User: The target is a macro domain-containing protein from Straboviridae, a bacteriophage family, and this sequence may be just one domain of it: MIIKEIDGDIVQLFREGNKIAHGCNCFHTMGAGVAGQLAKAFPGILKADKTHWPKGDLSKLGNYGSYYKHDAGYCFNLYTQYEPGPNVDYGAIANSFSKLNEMYVTTYSTPEIYIPKIGAGIAGGDWDIISKLINAVTPNLDIIVVNYKAY

The starting design is a 65-residue minibinder: MAVLKVKNLQELIRFMASIPEFPALGRRLLEKMEGMTPEEQREALREGVRLLNERLKDADLVFRV

A model of the two together, with the target as the first chain:
């Protein structure tokens, strides 16, 4: 569940060895927003997206992929919309977070995962709805919402 | 309290897949969906939304058709 909200830089948090997650479309585009910043700083994030599923594969929607960098952390690509742009999919948000949570159901430790306000920016979603969906499906995650602060 | 409109059966199936008790129900609905009439799909959507509201009553969410 969401346990707190902080000001910070999710790219720097990943660089520091943390687990992060962010919203992705199913068309291999990470040109804008948080996804664009991550792919620019860590090209392996976009490479992982391209390696696991073909461009436009509907099987991406509601799933997640992972990228590990040994001198950084884990990045989870959550497929929270099909097409780029203002096309948030609330069911895909719920499903992708639930699948991520399933990875940790049998662990006795609760991982901390840093996220932006997924779906609330360019994707056009309502964060009040999105945050409640995340909480309903993530009992085994400690989620920290990161608000970008310029510096 | 947030209100979430469930647009169609595909979205319903994704919500059901997100709840540990429902993955088998969501899978069966997906398998039957192509054989359903438009009216059968609307009935399945209404019943699925009712189940979501019952199981997620503590989530501060209301699902609607």

Where does it sit?

Reply: Against a mostly helical patch of the target, spanning Asp89 to Glu102 and Asp128 to Val137, plus the target's Leu61. All structures and binding outcomes here are computed, not measured.

User: Each variant modifies the parent, the best binder so far. What does alanine in place of Ser18, in helix 1, do?

Reply: Predicted binding is improved. Serine hydrogen-bonds to the target's backbone at Ala94 and Asn95; alanine packs against both residues and keeps a backbone hydrogen bond to Ser98. A small, helix-favoring side chain may suit this close approach better than a hydroxyl. Ala18 is carried forward.

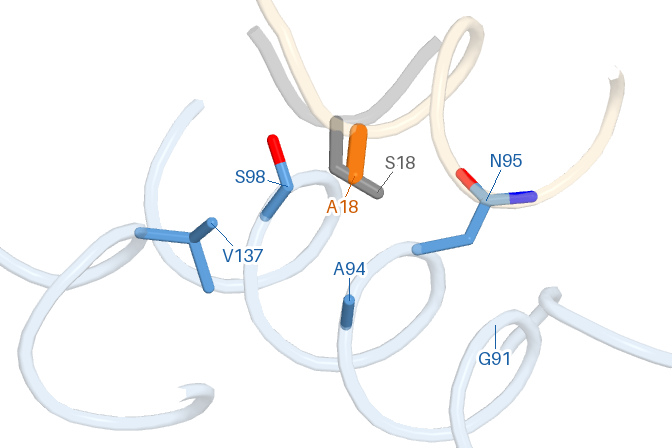
Alanine in place of Ser18 near Ala94, Asn95 and Ser98, with the old side chain gray, the new orange and target residues blue. These views use one predicted model apiece and draw its polar contacts as dashes; the discussion ignores those that don't recur across predictions.

User: And arginine in place of Pro23, in helix 2?

Reply: Predicted binding is greatly improved. Proline has no lasting target contact, whereas the long, positive arginine hydrogen-bonds to the target's Ser98 and forms a salt bridge with Glu102. Removing proline may also ease the helix. Arg23 joins the parent.

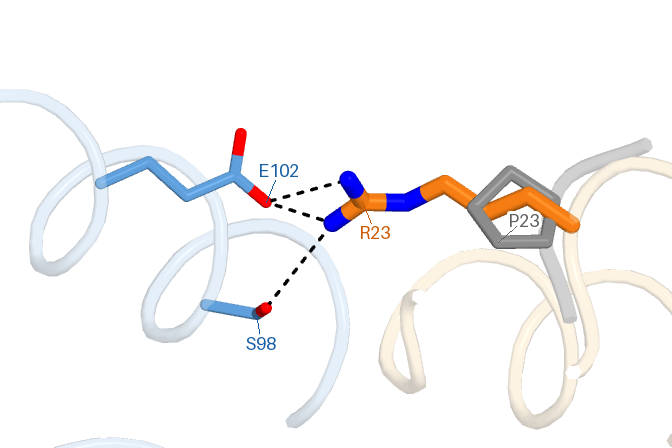
Arginine in place of Pro23, with the target's Ser98 and Glu102.

User: What about aspartate in place of Glu11, in helix 1, and glutamate in place of loop residue Ala59?

Reply: The pair sharply reduces predicted binding. Asp11 escapes the like charge of the target's Asp89, and Glu59 packs on Ala136, but the binder's Arg14 and Phe15 lose packing on the target's Ala92 and Ala94, respectively. Helix 1 may sit less well, though neither mutation is isolated.

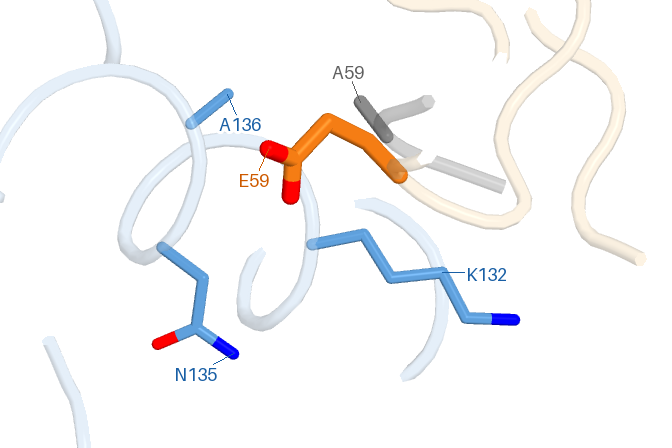
Glutamate in place of Ala59, with the target's Lys132, Asn135 and Ala136.

User: Glutamine in place of Met1, at the terminus, with threonine in place of Arg23?

Reply: Predicted binding is essentially unchanged, and the parent stays. Either residue at position 1 only grazes the target's Lys132. Threonine gives up the links to the target's Ser98 and Glu102, so arginine's earlier gain may owe something to replacing proline.

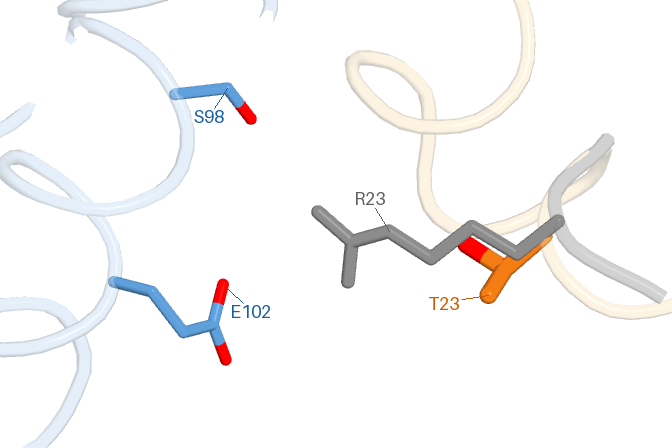
Threonine in place of Arg23, with the target's Ser98 and Glu102.

User: How about serine in place of Ala17 and histidine in place of Ala18, both in helix 1?

Reply: Predicted binding is greatly reduced, and the binder cannot be placed reliably. In the parent, Ala17 brushes the target's Asn95 while Ala18 rests against Ala94 and Asn95. A ring plausibly crowds that space, although serine could contribute.

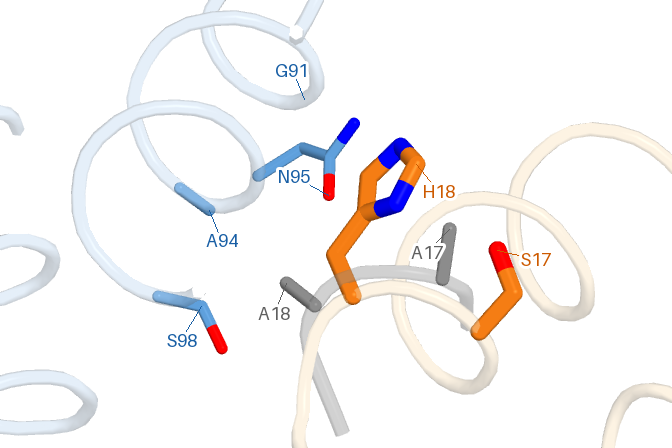
Histidine in place of Ala18 and serine in place of Ala17, with the target's Ala94, Asn95 and Ser98.

User: Isoleucine in place of Ala2, in strand 1?

Reply: That reduces predicted binding. Isoleucine extends alanine's packing on the target's Ile129 to Asp128 and Lys132, but the binder's Leu61 loses touch with Ile129. Hydrophobic bulk may be a poor match for these charged neighbors.

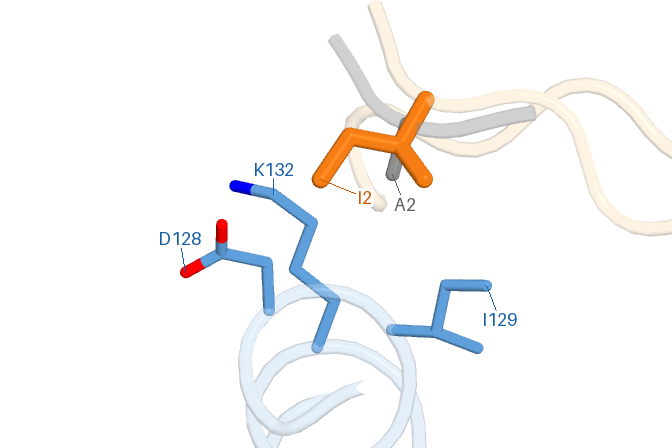
Isoleucine in place of Ala2, with the target's Asp128, Ile129 and Lys132.

User: Tryptophan in place of Leu4, on the same strand?

Reply: Predicted binding is reduced. Tryptophan retains leucine's packing on the target's Tyr90, Ile129 and Leu133 and adds Gly91, while the binder's Phe15 loses Tyr90 and Gly91. The larger ring seems to displace its neighbor, which new contacts elsewhere do not offset.

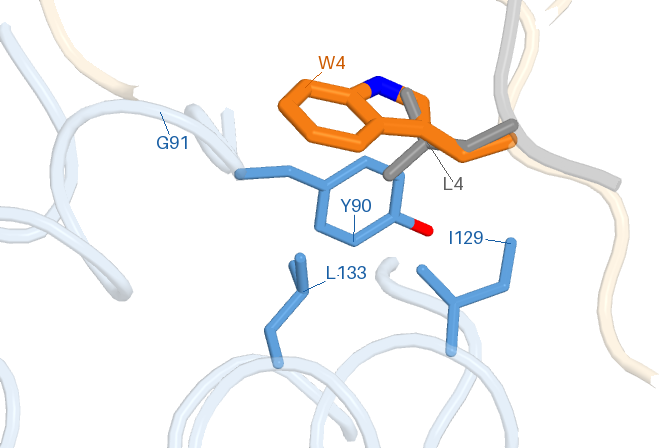
Tryptophan in place of Leu4, with the target's Tyr90, Gly91, Ile129 and Leu133.

User: Take glutamine in place of Met1, tyrosine in place of both Arg14 and Ala18, and lysine in place of Arg23.

Reply: Predicted binding is strongly reduced, with no trustworthy placement. The parent's Arg14, in helix 1, forms a salt bridge with the target's Asp89, which tyrosine cannot do. Another ring at position 18 fits the crowding idea, but the causes cannot be separated.

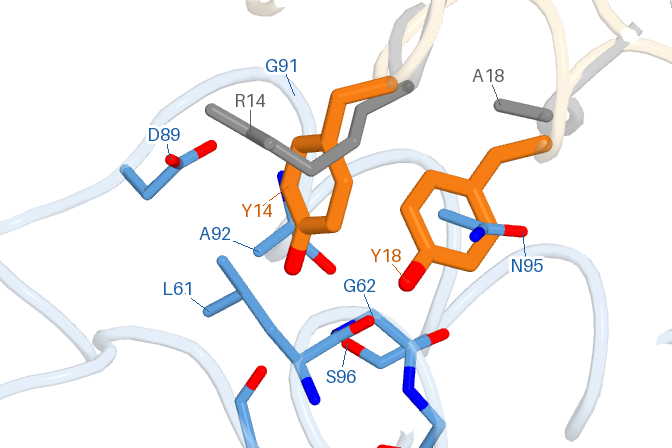
Tyrosine in place of Arg14 and Ala18, overlaid on the parent's pose near the target's Asp89, Gly91, Ala92 and Asn95.

User: And only histidine in place of Arg14?

Reply: Predicted binding stays about the same, so Arg14 remains. Histidine loses the salt bridge to the target's Asp89 and packing on Ala92, but still packs on the target's Leu61 and Gly91 and hydrogen-bonds to Asn95. That new bond may compensate.

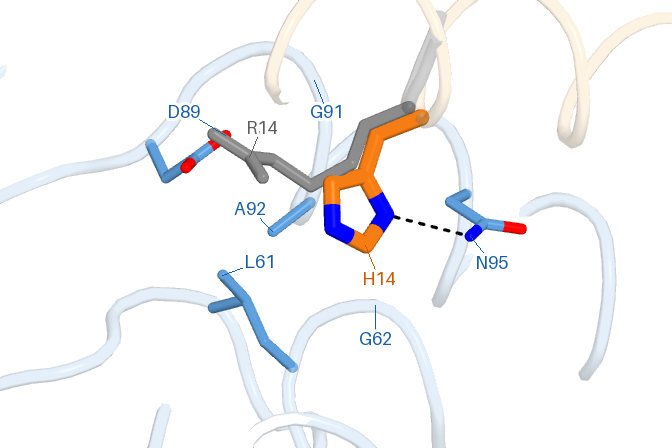
Histidine in place of Arg14, with the target's Leu61, Asp89, Gly91 and Asn95.

User: What of glutamine in place of Arg14, aspartate in place of Arg23, tyrosine in place of Leu56 and leucine in place of Ala59?

Reply: Together they greatly reduce predicted binding, leaving the pose uncertain. Neither arginine's salt bridge can survive, and Asp23 could repel the target's Glu102. Leu56, in helix 3, and Ala59 only skim the target's Ala136 in the parent, so their share is unclear.

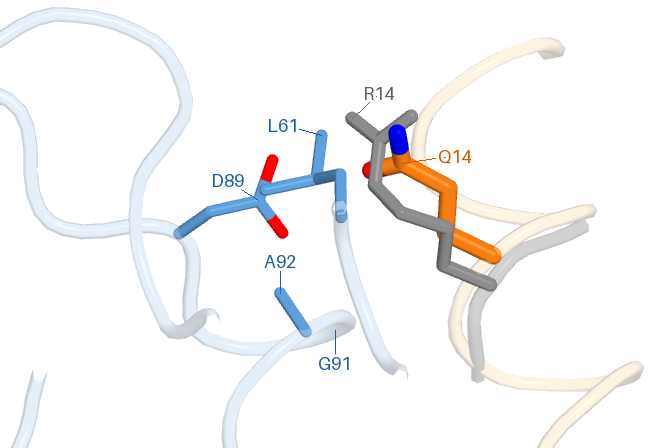
Glutamine in place of Arg14, overlaid on the parent's pose with the target's Leu61, Asp89, Gly91 and Ala92.

User: Serine in place of Arg14 and asparagine in place of Phe15, in helix 1?

Reply: Predicted binding is heavily reduced, and no dependable pose emerges. The parent's Phe15 lies against the target's Tyr90, Gly91, Ala94 and Leu133. Small polar residues probably cannot replace that hydrophobic cover or arginine's reach.

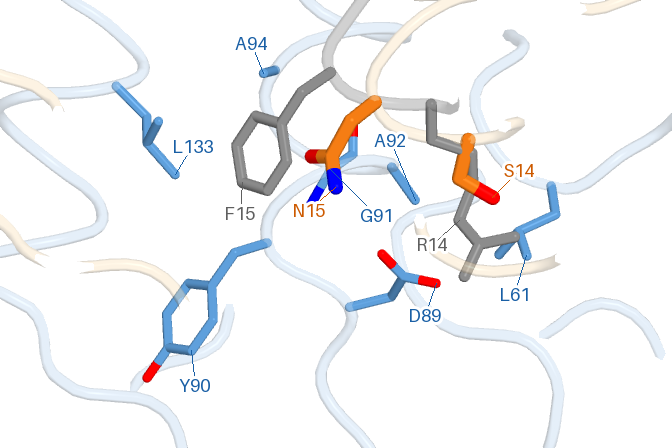
Serine in place of Arg14 and asparagine in place of Phe15, with the target's Asp89, Tyr90, Ala94 and Leu133.

User: Consider methionine in place of loop residue Lys7, alanine in place of both Arg14 and Leu56, and leucine in place of Phe15.

Reply: This variant's predicted binding is much reduced. Ala14 and Leu15 merely graze the target's Gly91, with Leu15 also brushing Leu133, and positions 7 and 56 lose their faint contacts. The smaller side chains likely leave the interface underfilled, though none is tested alone.

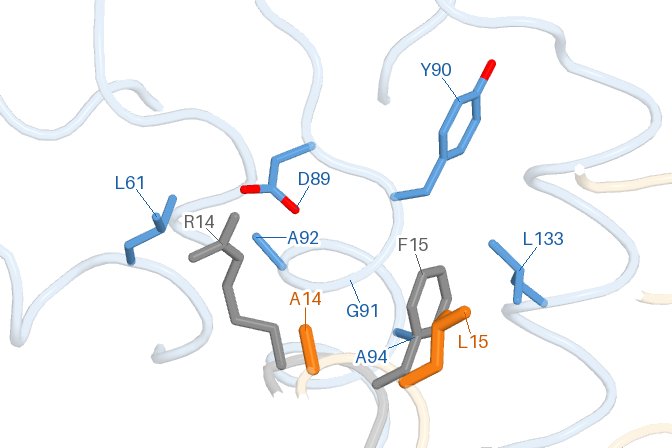
Alanine in place of Arg14 and leucine in place of Phe15, with the target's Asp89, Tyr90, Gly91 and Leu133.

User: Glutamine in place of Arg23, plus valine in place of loop residue Asp60?

Reply: Predicted binding is greatly reduced, with the binder's position unresolved. These neutral residues cannot form the parent's salt bridges from Arg23 to the target's Glu102 and from Asp60 to its Lys132. Since threonine at 23 is tolerated, losing Asp60 is the likelier cause, though unproven.

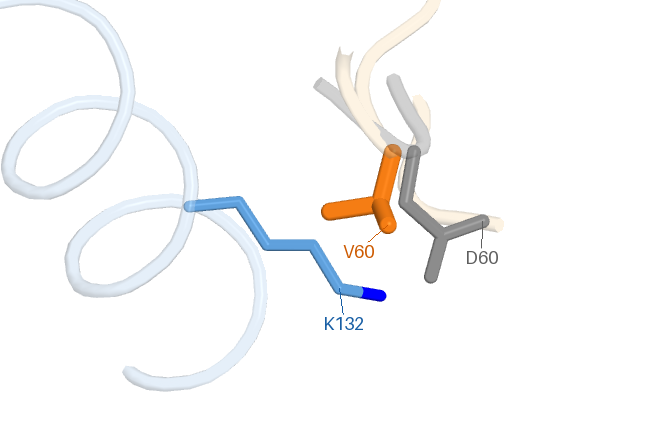
Valine in place of Asp60, overlaid on the parent's pose with the target's Lys132.

User: How do leucine in place of Phe22 and lysine in place of Glu34, both in helix 2, fare?

Reply: They improve predicted binding and are carried forward. Neither position steadily touches the target before or after. The binder's Arg23 even loses its hydrogen bond to the target's Ser98, and Ala2 its packing on Ile129, so contacts do not explain the gain.

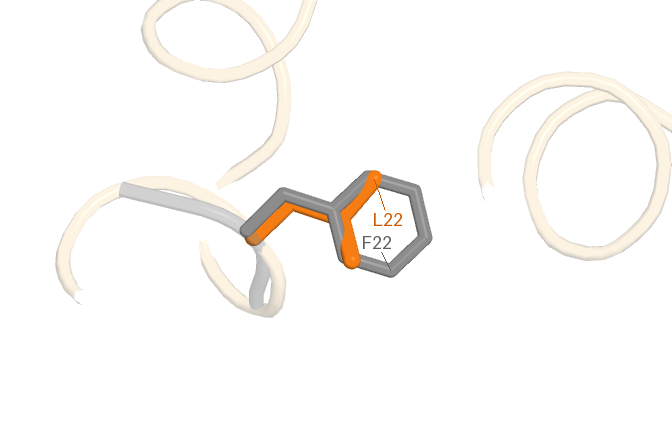
Leucine in place of Phe22, with no target residue close enough to draw.

User: What about proline in place of Arg23?

Reply: Predicted binding is reduced. The salt bridge to the target's Glu102 disappears, and the binder's Ala18 stops packing on Asn95. Given the threonine result, proline's rigid backbone may matter alongside the lost charge.

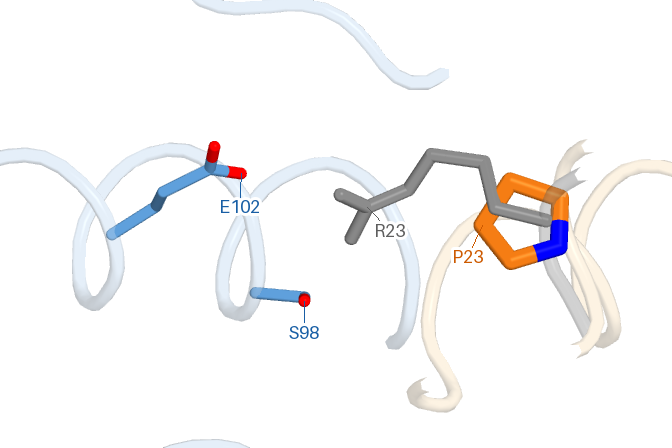
Proline in place of Arg23, with the target's Ser98 and Glu102.

User: Lysine in place of Arg14, proline in place of Ala18, alanine in place of Arg23 and tyrosine in place of Leu56?

Reply: The combination reduces predicted binding substantially. Lys14 still pairs with the target's Asp89, Pro18 packs on Ala94, Ser98 and Val137, and Tyr56 packs on Ala136. However, the backbone hydrogen bond to the target's Ser98, the Glu102 salt bridge and the binder's Phe63 packing on Leu133 all go. Proline distorting helix 1 is one possible cause.

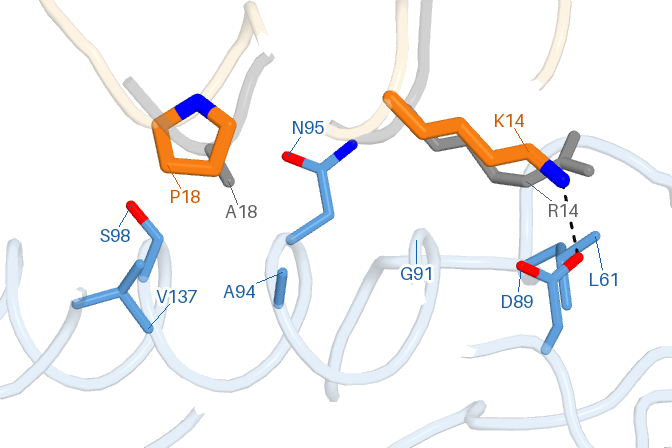
Lysine in place of Arg14 and proline in place of Ala18, with the target's Asp89, Ala94, Ser98 and Val137.

User: What about serine in place of Ala2, aspartate in place of Asn8, histidine in place of Leu30 and isoleucine in place of the binder's Leu61?

Reply: Predicted binding is improved, and all four enter the parent. Where alanine only grazes, Ser2 hydrogen-bonds to the target's Asp128 and Lys132 and packs on Ile129. Ile61, in strand 2, keeps the target's Lys132 and Leu133 but loses Ile129. Loop residue Asp8 and helix 2's His30 make no steady contact, while the binder's Lys7 gains a salt bridge to the target's Asp89. The new polar pairings plausibly help, but no mutation earns sole credit.

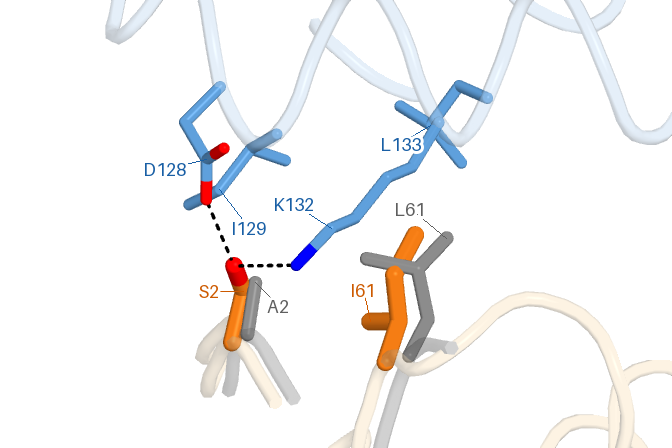
Isoleucine in place of Leu61 and serine in place of Ala2, with the target's Asp128, Ile129, Lys132 and Leu133.

User: Lysine in place of Leu25, in helix 2?

Reply: Predicted binding is effectively unchanged, consistent with neither residue engaging the target. Leu25 stays.

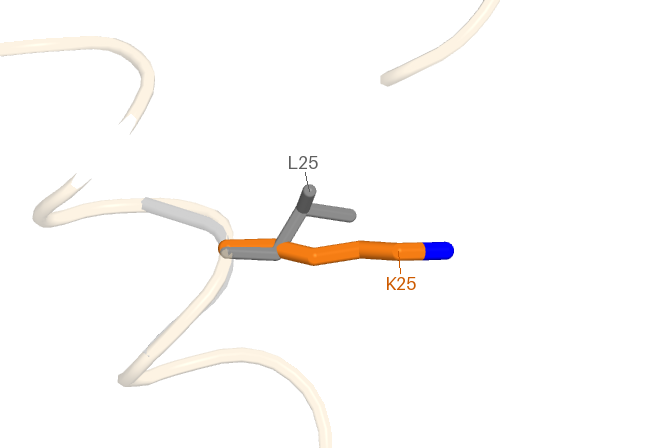
Lysine in place of Leu25, with no target residue near enough to show.

User: And lysine in place of Arg14, isoleucine in place of Ala17, serine in place of Asp60 and aspartate in place of Ile61?

Reply: Predicted binding is greatly reduced, and the binder shifts. Lys14 and Ile17 just brush the target's Asn95 and Ser98, respectively. Ser60 and Asp61 lose hold of the target's Lys132 and Leu133, and the polar links from the binder's Ser2, Lys7 and position 14 vanish. A charge facing the target's hydrophobic Leu133 is a plausible contributor.

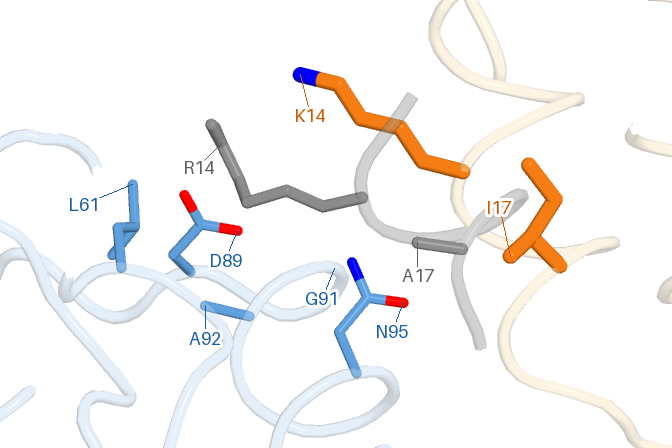
Lysine in place of Arg14 and isoleucine in place of Ala17, with the target's Leu61, Asp89, Gly91 and Asn95.

User: Which design is best overall?

Reply: The one carrying Ser2, Asp8, Ala18, Leu22, Arg23, His30, Lys34 and Ile61. Its predicted binding is greatly improved over the start, and its interface is confidently modelled: MSVLKVKDLQELIRFMAAIPELRALGRRLHEKMKGMTPEEQREALREGVRLLNERLKDADIVFRV

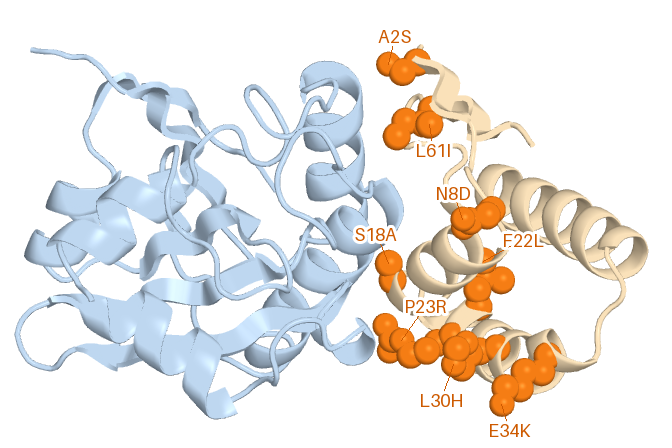
The final complex, with the target pale blue, the binder pale orange and side chains that differ from the start as orange spheres.

User: So what does this target want?

Reply: The predictions favor a hydrophobic center, with the binder's Leu4, Phe15, Ile61 and Phe63 covering the target's Tyr90, Gly91, Ala94, Ile129 and Leu133. Binder position 18 does best small, as alanine against the target's Ala94.

Around that center they favor polar partners: the binder's Lys7 and Arg14 for the target's Asp89, Arg23 for Glu102, Asp60 for Lys132, and Ser2 for Asp128 and Lys132. There is some latitude, since histidine at 14 and threonine at 23 are tolerated.

They disfavor hydrophobic bulk at binder position 2, tryptophan at 4 and proline at 23. Judging only from combined mutations, they also argue against rings or proline at 18, shrinking Phe15, removing Asp60 and placing a charge at 61.